Substitutions in an antibody Fv directed at a Rhizobium FluMu domain protein

A helical glutamate, touched by both antibody chains, stood out in the binding site on the Mu-like prophage FluMu N-terminal domain-containing protein from Rhizobium. All structures and binding effects described here were predicted by computation, not measured.

Target sequence: MAKAPTSSTEKTRRVPKIVVSAPGGPRRRAGYGFGPAETSFTEEQLGEAGETLIEAWRADPLLKVDVRIDEESEQETGNNDSQ

Starting Fv: VH: QVQLQQSGPRLVRPSQTLSLTCAISGDSIKASWIYWSWIRQSPSRGLEWLGRTRYKSSWGNKYAVSVESRITVNPDTSRNQFTLQLNSVTPEDTALYYCARTGLIMTPSSESEYWGQGTLVTVSS VL: QSALTQPASVSGSPGQSITISCTGTSSEFGNNRSLHWYQQHPDKAPKVLLYEANKRISGVSSRFSGSKSGNTASLTISGLQAEDQADYHCQSSSPSKPTVFGGGTKLTVL

Folding the sequences together gives this model.
């Protein structure tokens, strides 16, 4: 009797990241340096200044600002969420 | 699949408080880079953004100047929902009210933004 | 808070192209604000079509295109079809400032 392979359910989550690049070459803005390759940030990495930084970067016509959604494996659950 | 389900009364008397609830399924109200917003629509004013709440380390709110003295948006993490409270309503507050999930940065995904089904609220005596 | 200026209505025949304008102040159209376009069919919630002036949401036909210059954005619909008959709204947003919608444009396909 052949047993069907067990399907594994890998739990992943969608992680939005801000990506910034400077296609025209090295460019500094708001304390960060960028180049033609994308630099990515999570919300935790940007911290409290995140909205202000994104706003400053989008205001620079030499910078390209976008969002990439990565799928990452879920880590061990720690319920740290609270109001 | 993210869905936003609205509930609340459809008739409110002048001077009272309009209260609407938006229940969220398929996503957390604490999701990163997400605004939870209220928008209304009337024939005379078109679409009108009212305000939003967002979680970072705590809840942060932003409101339209036109209603900022009367509006409160209340998140409820235990029920995964948020409410609109608009005080001292007048007939000019009669409108179709929507809740929405919007990204701080828009993505190309066709599911980048979600709106509730809409609630037509009439303010009259 | 003011609304962005759009024509109240535009019309066109099937197969033609039409353009809907959206005009605001310099503060509403600065580089730190994102300009979006929404389509709304009767009795339905608005749906985003274009974001950041000219980028299409996945699945939106290439017949829809957008541009922004100075304090004016334009939505162009080429090859008009009957299902394009809807209301169209522009929106200016930023992370730090309140969102502003345009007054809306009713498109009639004749």
């Amino acid at each position: 009797m052949a047993k069907a392979p067990t399907s594994s359910t890998e739990k992943t989550r969608r992680v939005p990241k801000i990506v910034v690049s400077a296609p025209g070459g090295p460019r500094r803005r708001a304390g960060y340096g960028f180049g033609p390759a994308e630099t990515s940030f999570t919300e935790e990495q940007l911290g409290e200044a995140g909205e202000t930084l994104i706003e400053a970067w989008r205001a620079d016509p030499l910078l390209k600002v976008d969002v990439r959604i990565d799928e990452e494996s879920e880590q061990e659950t720690g319920n740290n969420d609270s109001q | 699949q993210v869905q936003l389900q609205q509930s609340g009364p459809r008739l409110v008397r002048p001077s009272q408080t309009l209260s609407l609830t938006c229940a969220i399924s398929g996503d957390s109200i604490k999701a990163s880079w997400i605004y939870w917003s209220w928008i209304r629509q009337s024939p005379s004013r078109g679409l009108e953004w009212l305000g939003r709440t967002r979680y970072k380390s705590s809840w942060g709110n932003k409101y339209a100047v036109s209603v900022e003295s009367r509006i409160t948006v209340n998140p409820d993490t235990s029920r995964n929902q948020f409410t609109l409270q608009l005080n001292s309503v007048t007939p000019e507050d009669t409108a179709l009210y929507y809740c929405a999930r919007t990204g701080l940065i828009m993505t190309p995904s066709s599911e980048s933004e979600y709106w509730g089904q809409g609630t037509l609220v009439t303010v009259s005596s | 808070q003011s609304a962005l200026t759009q024509p109240a209505s535009v019309s066109g025949s099937p197969g033609q192209s039409i353009t809907i304008s959206c005009t605001g102040t310099s503060s509403e159209f600065g580089n730190n604000r994102s300009l979006h376009w929404y389509q709304q069919h009767p009795d339905k919630a608005p749906k985003v079509l274009l974001y950041e002036a000219n980028k299409r949401i996945s699945g939106v036909s290439s017949r829809f295109s957008g541009s922004k210059s100075g304090n004016t954005a334009s939505l162009t619909i080429s090859g008009l079809q009957a299902e394009d008959q809807a209301d169209y709204h522009c929106q200016s947003s930023s992370p730090s400032k309140p969102t502003v919608f345009g007054g809306g444009t009713k498109l009639t396909v004749l």

Residues are numbered sequentially along each chain. Those marked HC or LC belong to the antibody's heavy or light chain, and all others to the target.

In the starting model this glutamate, Glu51, met HC Tyr35, HC Arg54, HC Leu104 and LC Pro95. The site also held the acidic Glu43, Glu48 and Glu55, the basic Arg58, and nonpolar residues including Pro16, Ile18, Leu46, Ile54 and Val67. Each variant was made from, and compared with, the best design so far, called the parent.

(1) LC S96T added a methyl group to a CDR-L3 serine that hydrogen-bonded to Glu55. Predicted affinity held after the substitution, and the parent was retained. Threonine kept the bond and lay against Glu51 and Glu55, while LC Ser94 and LC Pro95 also reached Glu55. The added contacts brought no evident benefit.

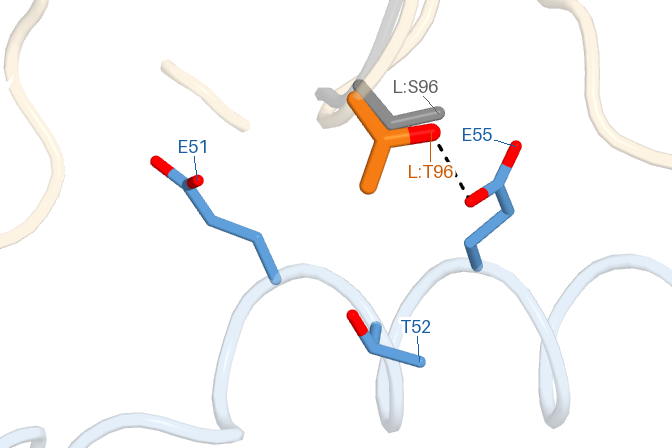
LC S96T beside Glu51, Thr52 and Glu55, with the old side chain gray, the new one orange and target residues blue. In every panel, a dashed line is a polar contact in that particular model; the text goes by what most predictions agree on, which may be fewer bonds.

(2) HC T107N replaced a CDR-H3 threonine that rested against Val67. For this binder, the substitution was predicted to be binding-neutral, and it was not kept. Asparagine met the same strand residue, suggesting that the contact did not require threonine's branched shape.

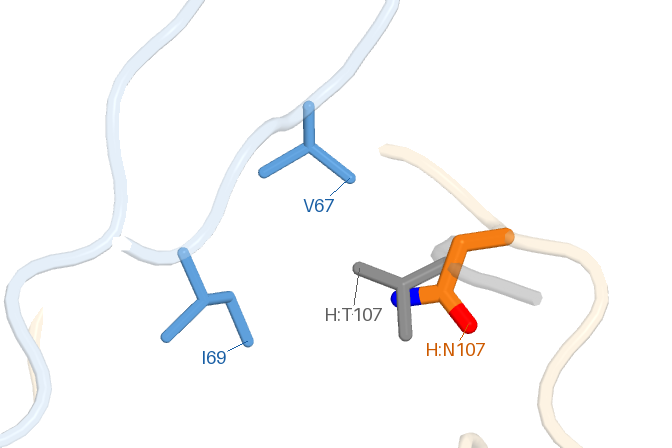
HC T107N with target Val67 and Ile69.

(3) LC S34A removed the CDR-L1 hydroxyl that hydrogen-bonded to Arg58. Compared with the parent, the variant was predicted to preserve affinity, and the parent stayed. Alanine only grazed Arg58, so the lost bond probably contributed little, as is common where water can replace a polar partner.

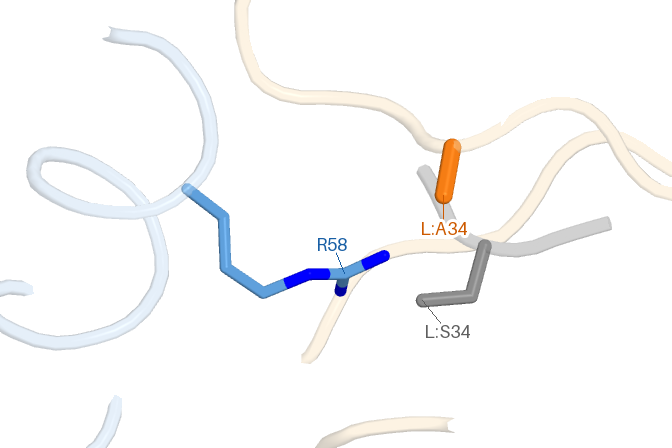
LC S34A with target Arg58.

(4) HC R54G + HC L104H replaced a CDR-H2 arginine salt-bridged to Glu43 and Glu51 and a CDR-H3 leucine lying against Glu51. The prediction was that binding went down, and the pair was discarded. The complex could not be modelled reliably. Losing a positive charge between acidic residues was a plausible cause, although neither substitution was tested alone.

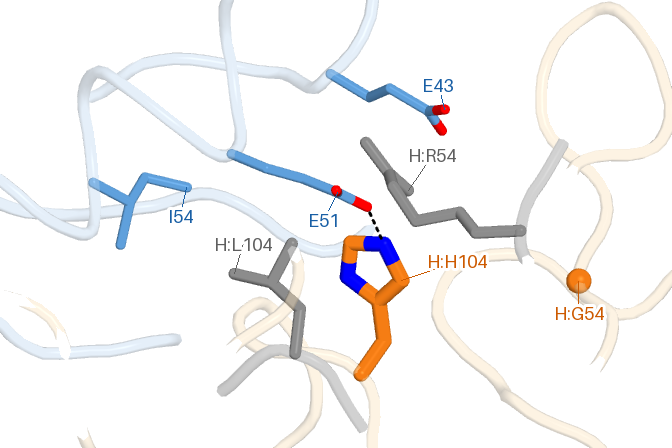
HC R54G + HC L104H with target Glu43, Glu51 and Ile54.

(5) HC L104N + LC S96G changed the same leucine at Glu51 and the serine bonded to Glu55. Against the target, the modelled variant performed on par with the parent, which was retained. Asparagine made no lasting contact, and glycine scarcely reached Glu55. The antibody shifted: HC Trp33 left Pro16, Leu46 and Ile54 and met Glu48, while HC Ile105 gained Gly50 and Glu51. The new contacts may have offset the losses.

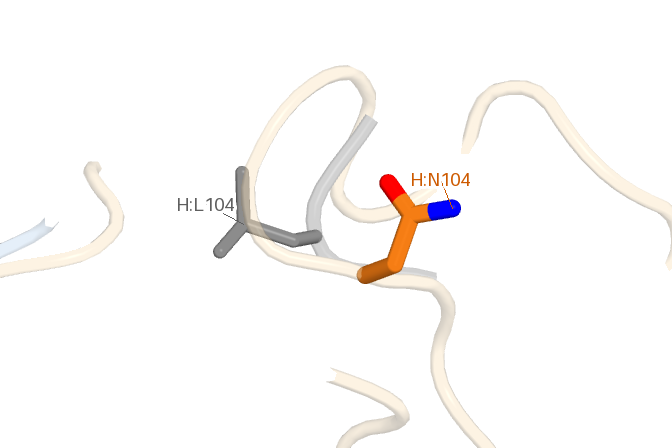
HC L104N, with the parent laid onto the new pose and no target residue near enough to draw.

(6) HC K30N + LC N31Y altered a CDR-H1 lysine with no consistent target contact and a CDR-L1 asparagine that touched Ala59. The computed change in binding was negligible, and neither substitution was kept. The variant's placement on the target was uncertain, so contacts could not explain the result.

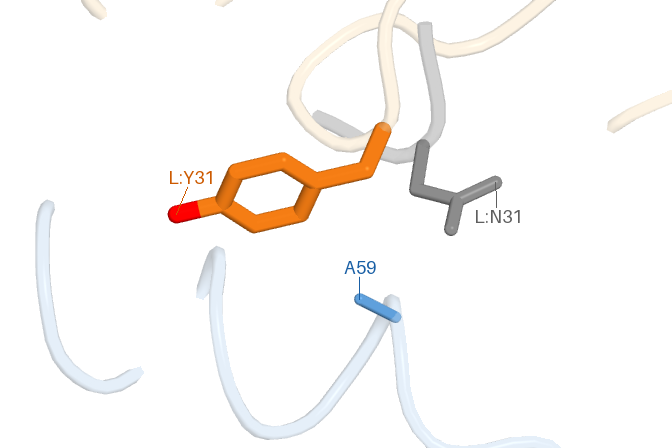
LC N31Y with target Ala59, the parent laid onto the new pose.

(7) LC P95L replaced the CDR-L3 proline that sat against Glu51. As a result, predicted affinity increased, and this variant became the parent. Leucine extended along the helix over Glu51, Ile54 and Glu55. Its backbone hydrogen-bonded to Glu55, as did LC Ser94 and the backbone of LC Ser96, while HC Leu104 drew away from Glu51. Proline restricts the backbone, so its removal may have let the loop settle against the helix.

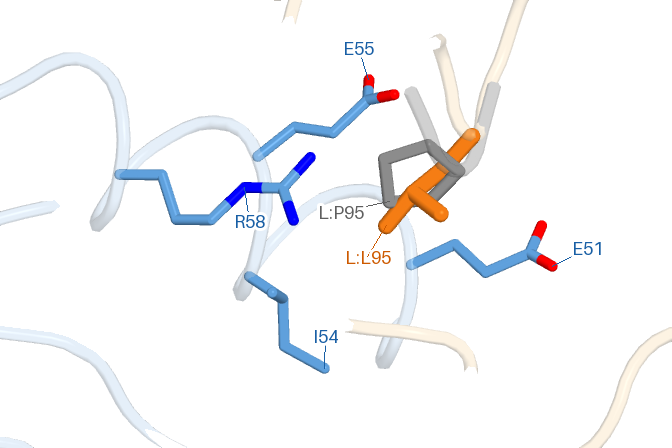
LC P95L with target Glu51, Ile54, Glu55 and Arg58.

(8) HC W33L + HC T107L placed leucines in CDR-H1 and CDR-H3. The tryptophan had bonded to the Pro16 backbone and covered Pro16, Ile18, Thr42, Glu43, Leu46 and Ile54, whereas the threonine only brushed Val67. For this binder, the pair was computed to be binding-neutral and was set aside. HC Leu33 kept Pro16, Ile18 and Glu43, with a backbone hydrogen bond to the last. HC Leu107 lay against Val67 and HC Ile105 reached Asp66, which may have balanced the smaller CDR-H1 footprint.

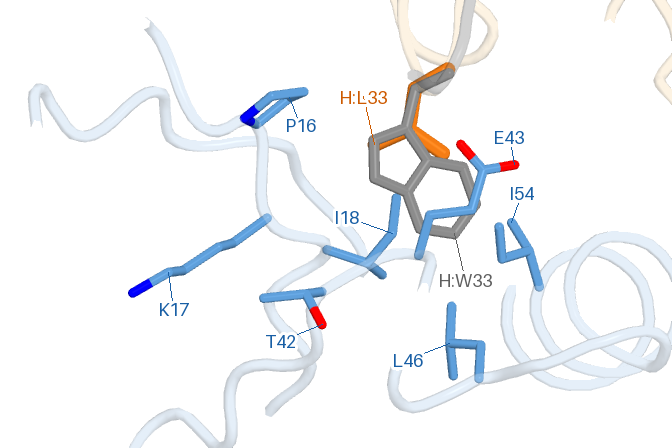
HC W33L with target Pro16, Lys17, Ile18, Thr42, Glu43, Leu46 and Ile54.

(9) LC L95V shortened the leucine that spanned Glu51, Ile54 and Glu55. The variant was predicted to preserve the parent's affinity, and leucine stayed. Valine touched only Glu51 and lacked the backbone bond to Glu55, while HC Tyr35 and HC Arg52 lost their polar links to Glu51. The gain in variant 7 may therefore have owed more to removing proline than to leucine's reach.

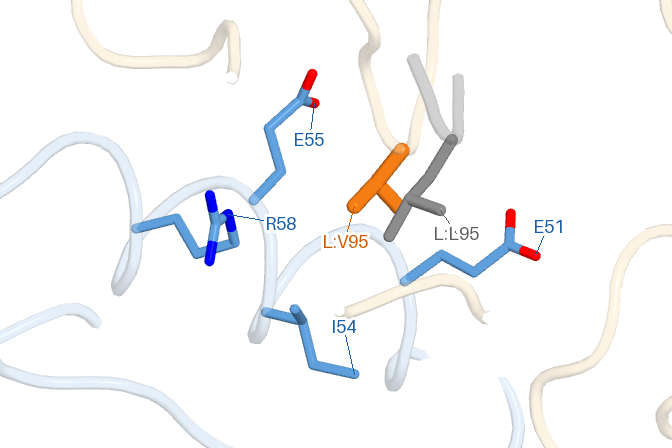
LC L95V with target Glu51, Ile54, Glu55 and Arg58.

(10) HC R52Y replaced a CDR-H2 arginine that formed a salt bridge with Glu51 in this parent. Predicted binding was flat, and arginine was retained. Tyrosine found no stable partner on the target, and HC Arg54 lost its bridge to Glu43, while HC Ser32 gained Pro16 and HC Trp33 gained Lys17. Those bridges appeared either dispensable or replaceable by packing.

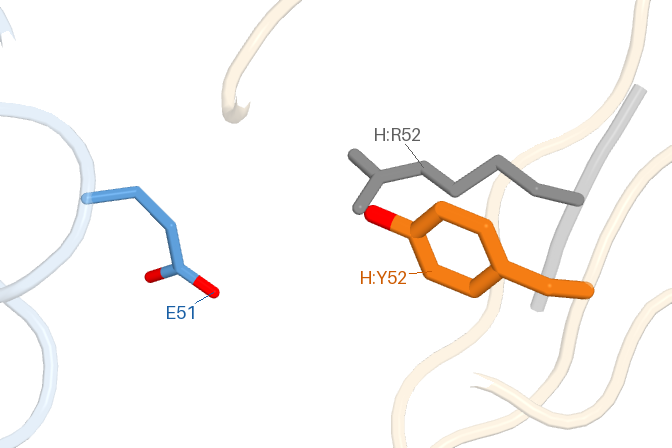
HC R52Y with target Glu51.

(11) LC N31G removed the CDR-L1 side chain that touched Ala59. Against the target, the variant was predicted to perform on par with the parent and was not adopted. Glycine made no persistent contact and HC Ile105 lost Ile54, but LC Asn32 took over at Ala59, perhaps compensating.

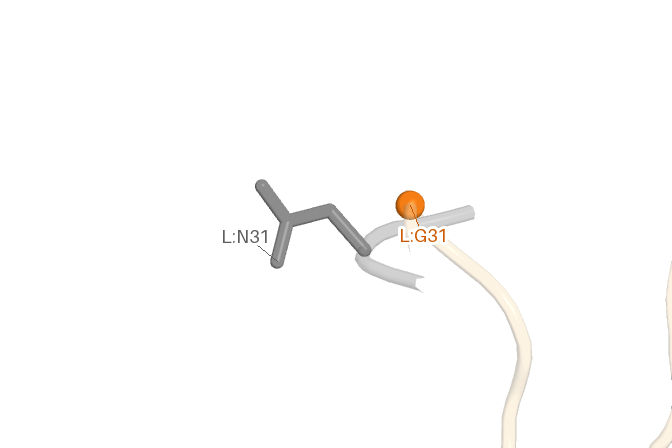
LC N31G, with the parent laid onto the new pose and no target residue near enough to draw.

(12) LC S94N replaced a CDR-L3 serine hydrogen-bonded to Glu55. Essentially no change in binding was computed, and the parent stood. Asparagine was only marginally in contact with Glu55. At Arg58, hydrogen bonds from LC Arg33 replaced that from LC Ser34, suggesting that polar contacts here could be traded at little cost.

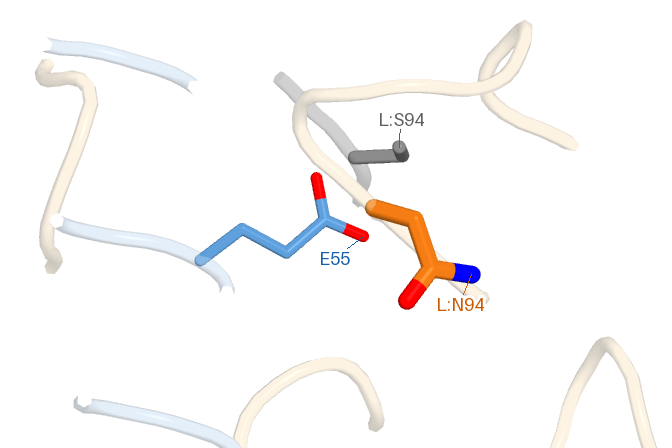
LC S94N with target Glu55.

(13) HC W33F put a smaller aromatic ring in place of the tryptophan that bonded to the Pro16 backbone and covered the patch around Ile18. As a result, predicted affinity increased, and the variant became the parent. Phenylalanine contacted Pro16, Lys17, Ile18, Thr42, Glu43 and Leu46, and its backbone bonded to Glu43. HC Ser32 settled against Pro16 and Glu43, and HC Lys56 replaced HC Arg52 in bridging to Glu51. The ring may have seated the loop more closely than tryptophan while covering more surface than the leucine of variant 8.

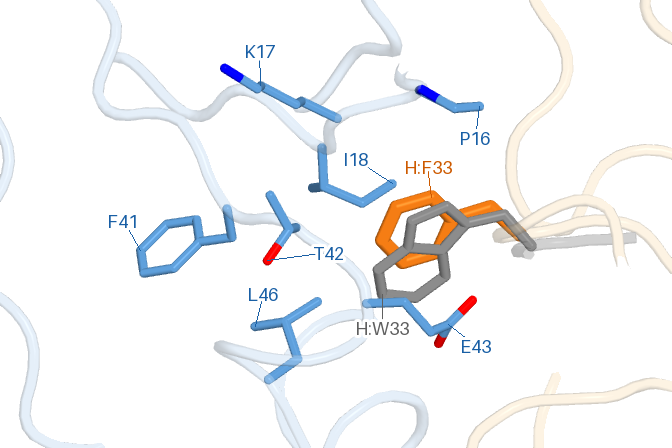
HC W33F with target Pro16, Lys17, Ile18, Phe41, Thr42, Glu43 and Leu46.

(14) HC G60R + HC L104F changed a CDR-H2 glycine with no regular target contact and the CDR-H3 leucine, which by now only skimmed Glu51, Ile54 and Arg58. For this binder, the pair was predicted to help binding, and both were carried forward. Arginine formed a salt bridge with Glu48. Phenylalanine lay against Glu51 and Ile54 and bonded through its backbone to Arg58, while HC Ile105 lost Ile54 and HC Thr107 lost Val67. Charge pairing, fuller packing on the helix or both could account for the gain, since neither substitution was isolated.

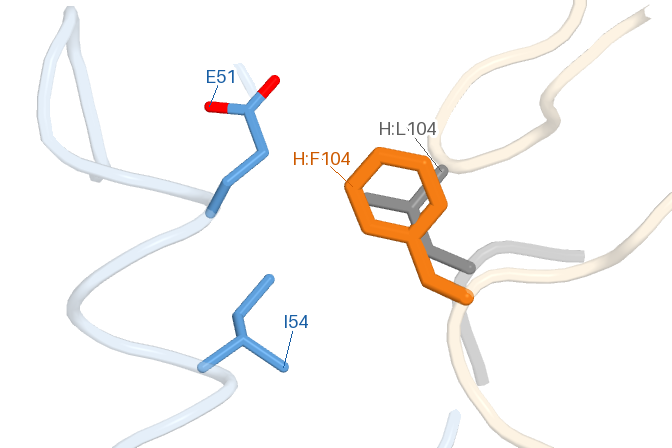
HC L104F with target Glu51 and Ile54.

(15) LC S96T again replaced the serine hydrogen-bonded to Glu55. Compared with the parent, it was predicted to enhance affinity, and it was kept. Threonine retained the bond and added packing against Glu51. HC Ser32 gained a hydrogen bond to Glu43, and HC Lys56 lost one to the Gly47 backbone. Similar threonine contacts had been neutral in variant 1, so they alone did not explain the gain, which probably depended on the intervening substitutions.

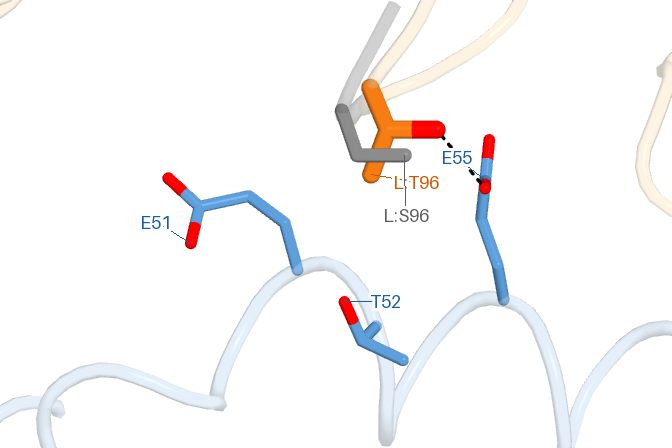
LC S96T with target Glu51, Thr52 and Glu55.

The best design was variant 15, carrying HC W33F + HC G60R + HC L104F + LC P95L + LC S96T. Its predicted binding was far better than that of the starting Fv, and its interface was modelled with confidence.

Final Fv: VH: QVQLQQSGPRLVRPSQTLSLTCAISGDSIKASFIYWSWIRQSPSRGLEWLGRTRYKSSWRNKYAVSVESRITVNPDTSRNQFTLQLNSVTPEDTALYYCARTGFIMTPSSESEYWGQGTLVTVSS VL: QSALTQPASVSGSPGQSITISCTGTSSEFGNNRSLHWYQQHPDKAPKVLLYEANKRISGVSSRFSGSKSGNTASLTISGLQAEDQADYHCQSSSLTKPTVFGGGTKLTVL

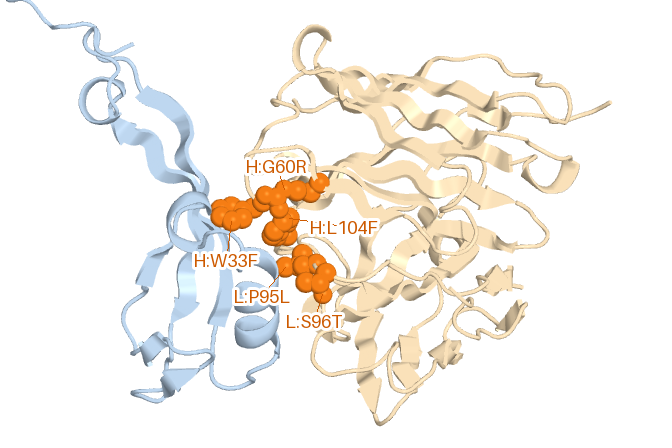
The final complex, with the target pale blue, the antibody pale orange and side chains that differ from the start as orange spheres.

Overall, the predictions favored a binder that covered the target's nonpolar surface and paired with its glutamates. At HC 33, phenylalanine suited the patch of Pro16, Ile18 and Leu46 better than tryptophan. In CDR-H2, the basic HC Arg54, HC Lys56 and HC Arg60 complemented Glu43, Glu48 and Glu51, with HC Ile105 of CDR-H3 covering the strand around Val67. An aromatic residue at HC 104, against Glu51 and Ile54, was favored jointly with HC Arg60. Along the helix at Glu51 and Glu55, the models preferred leucine or valine at LC 95 and, once the other substitutions were present, threonine at LC 96. HC 52, HC 107, LC 31, LC 34 and LC 94 tolerated the replacements tried. The predictions argued against proline at LC 95 and against combining glycine at HC 54 with histidine at HC 104.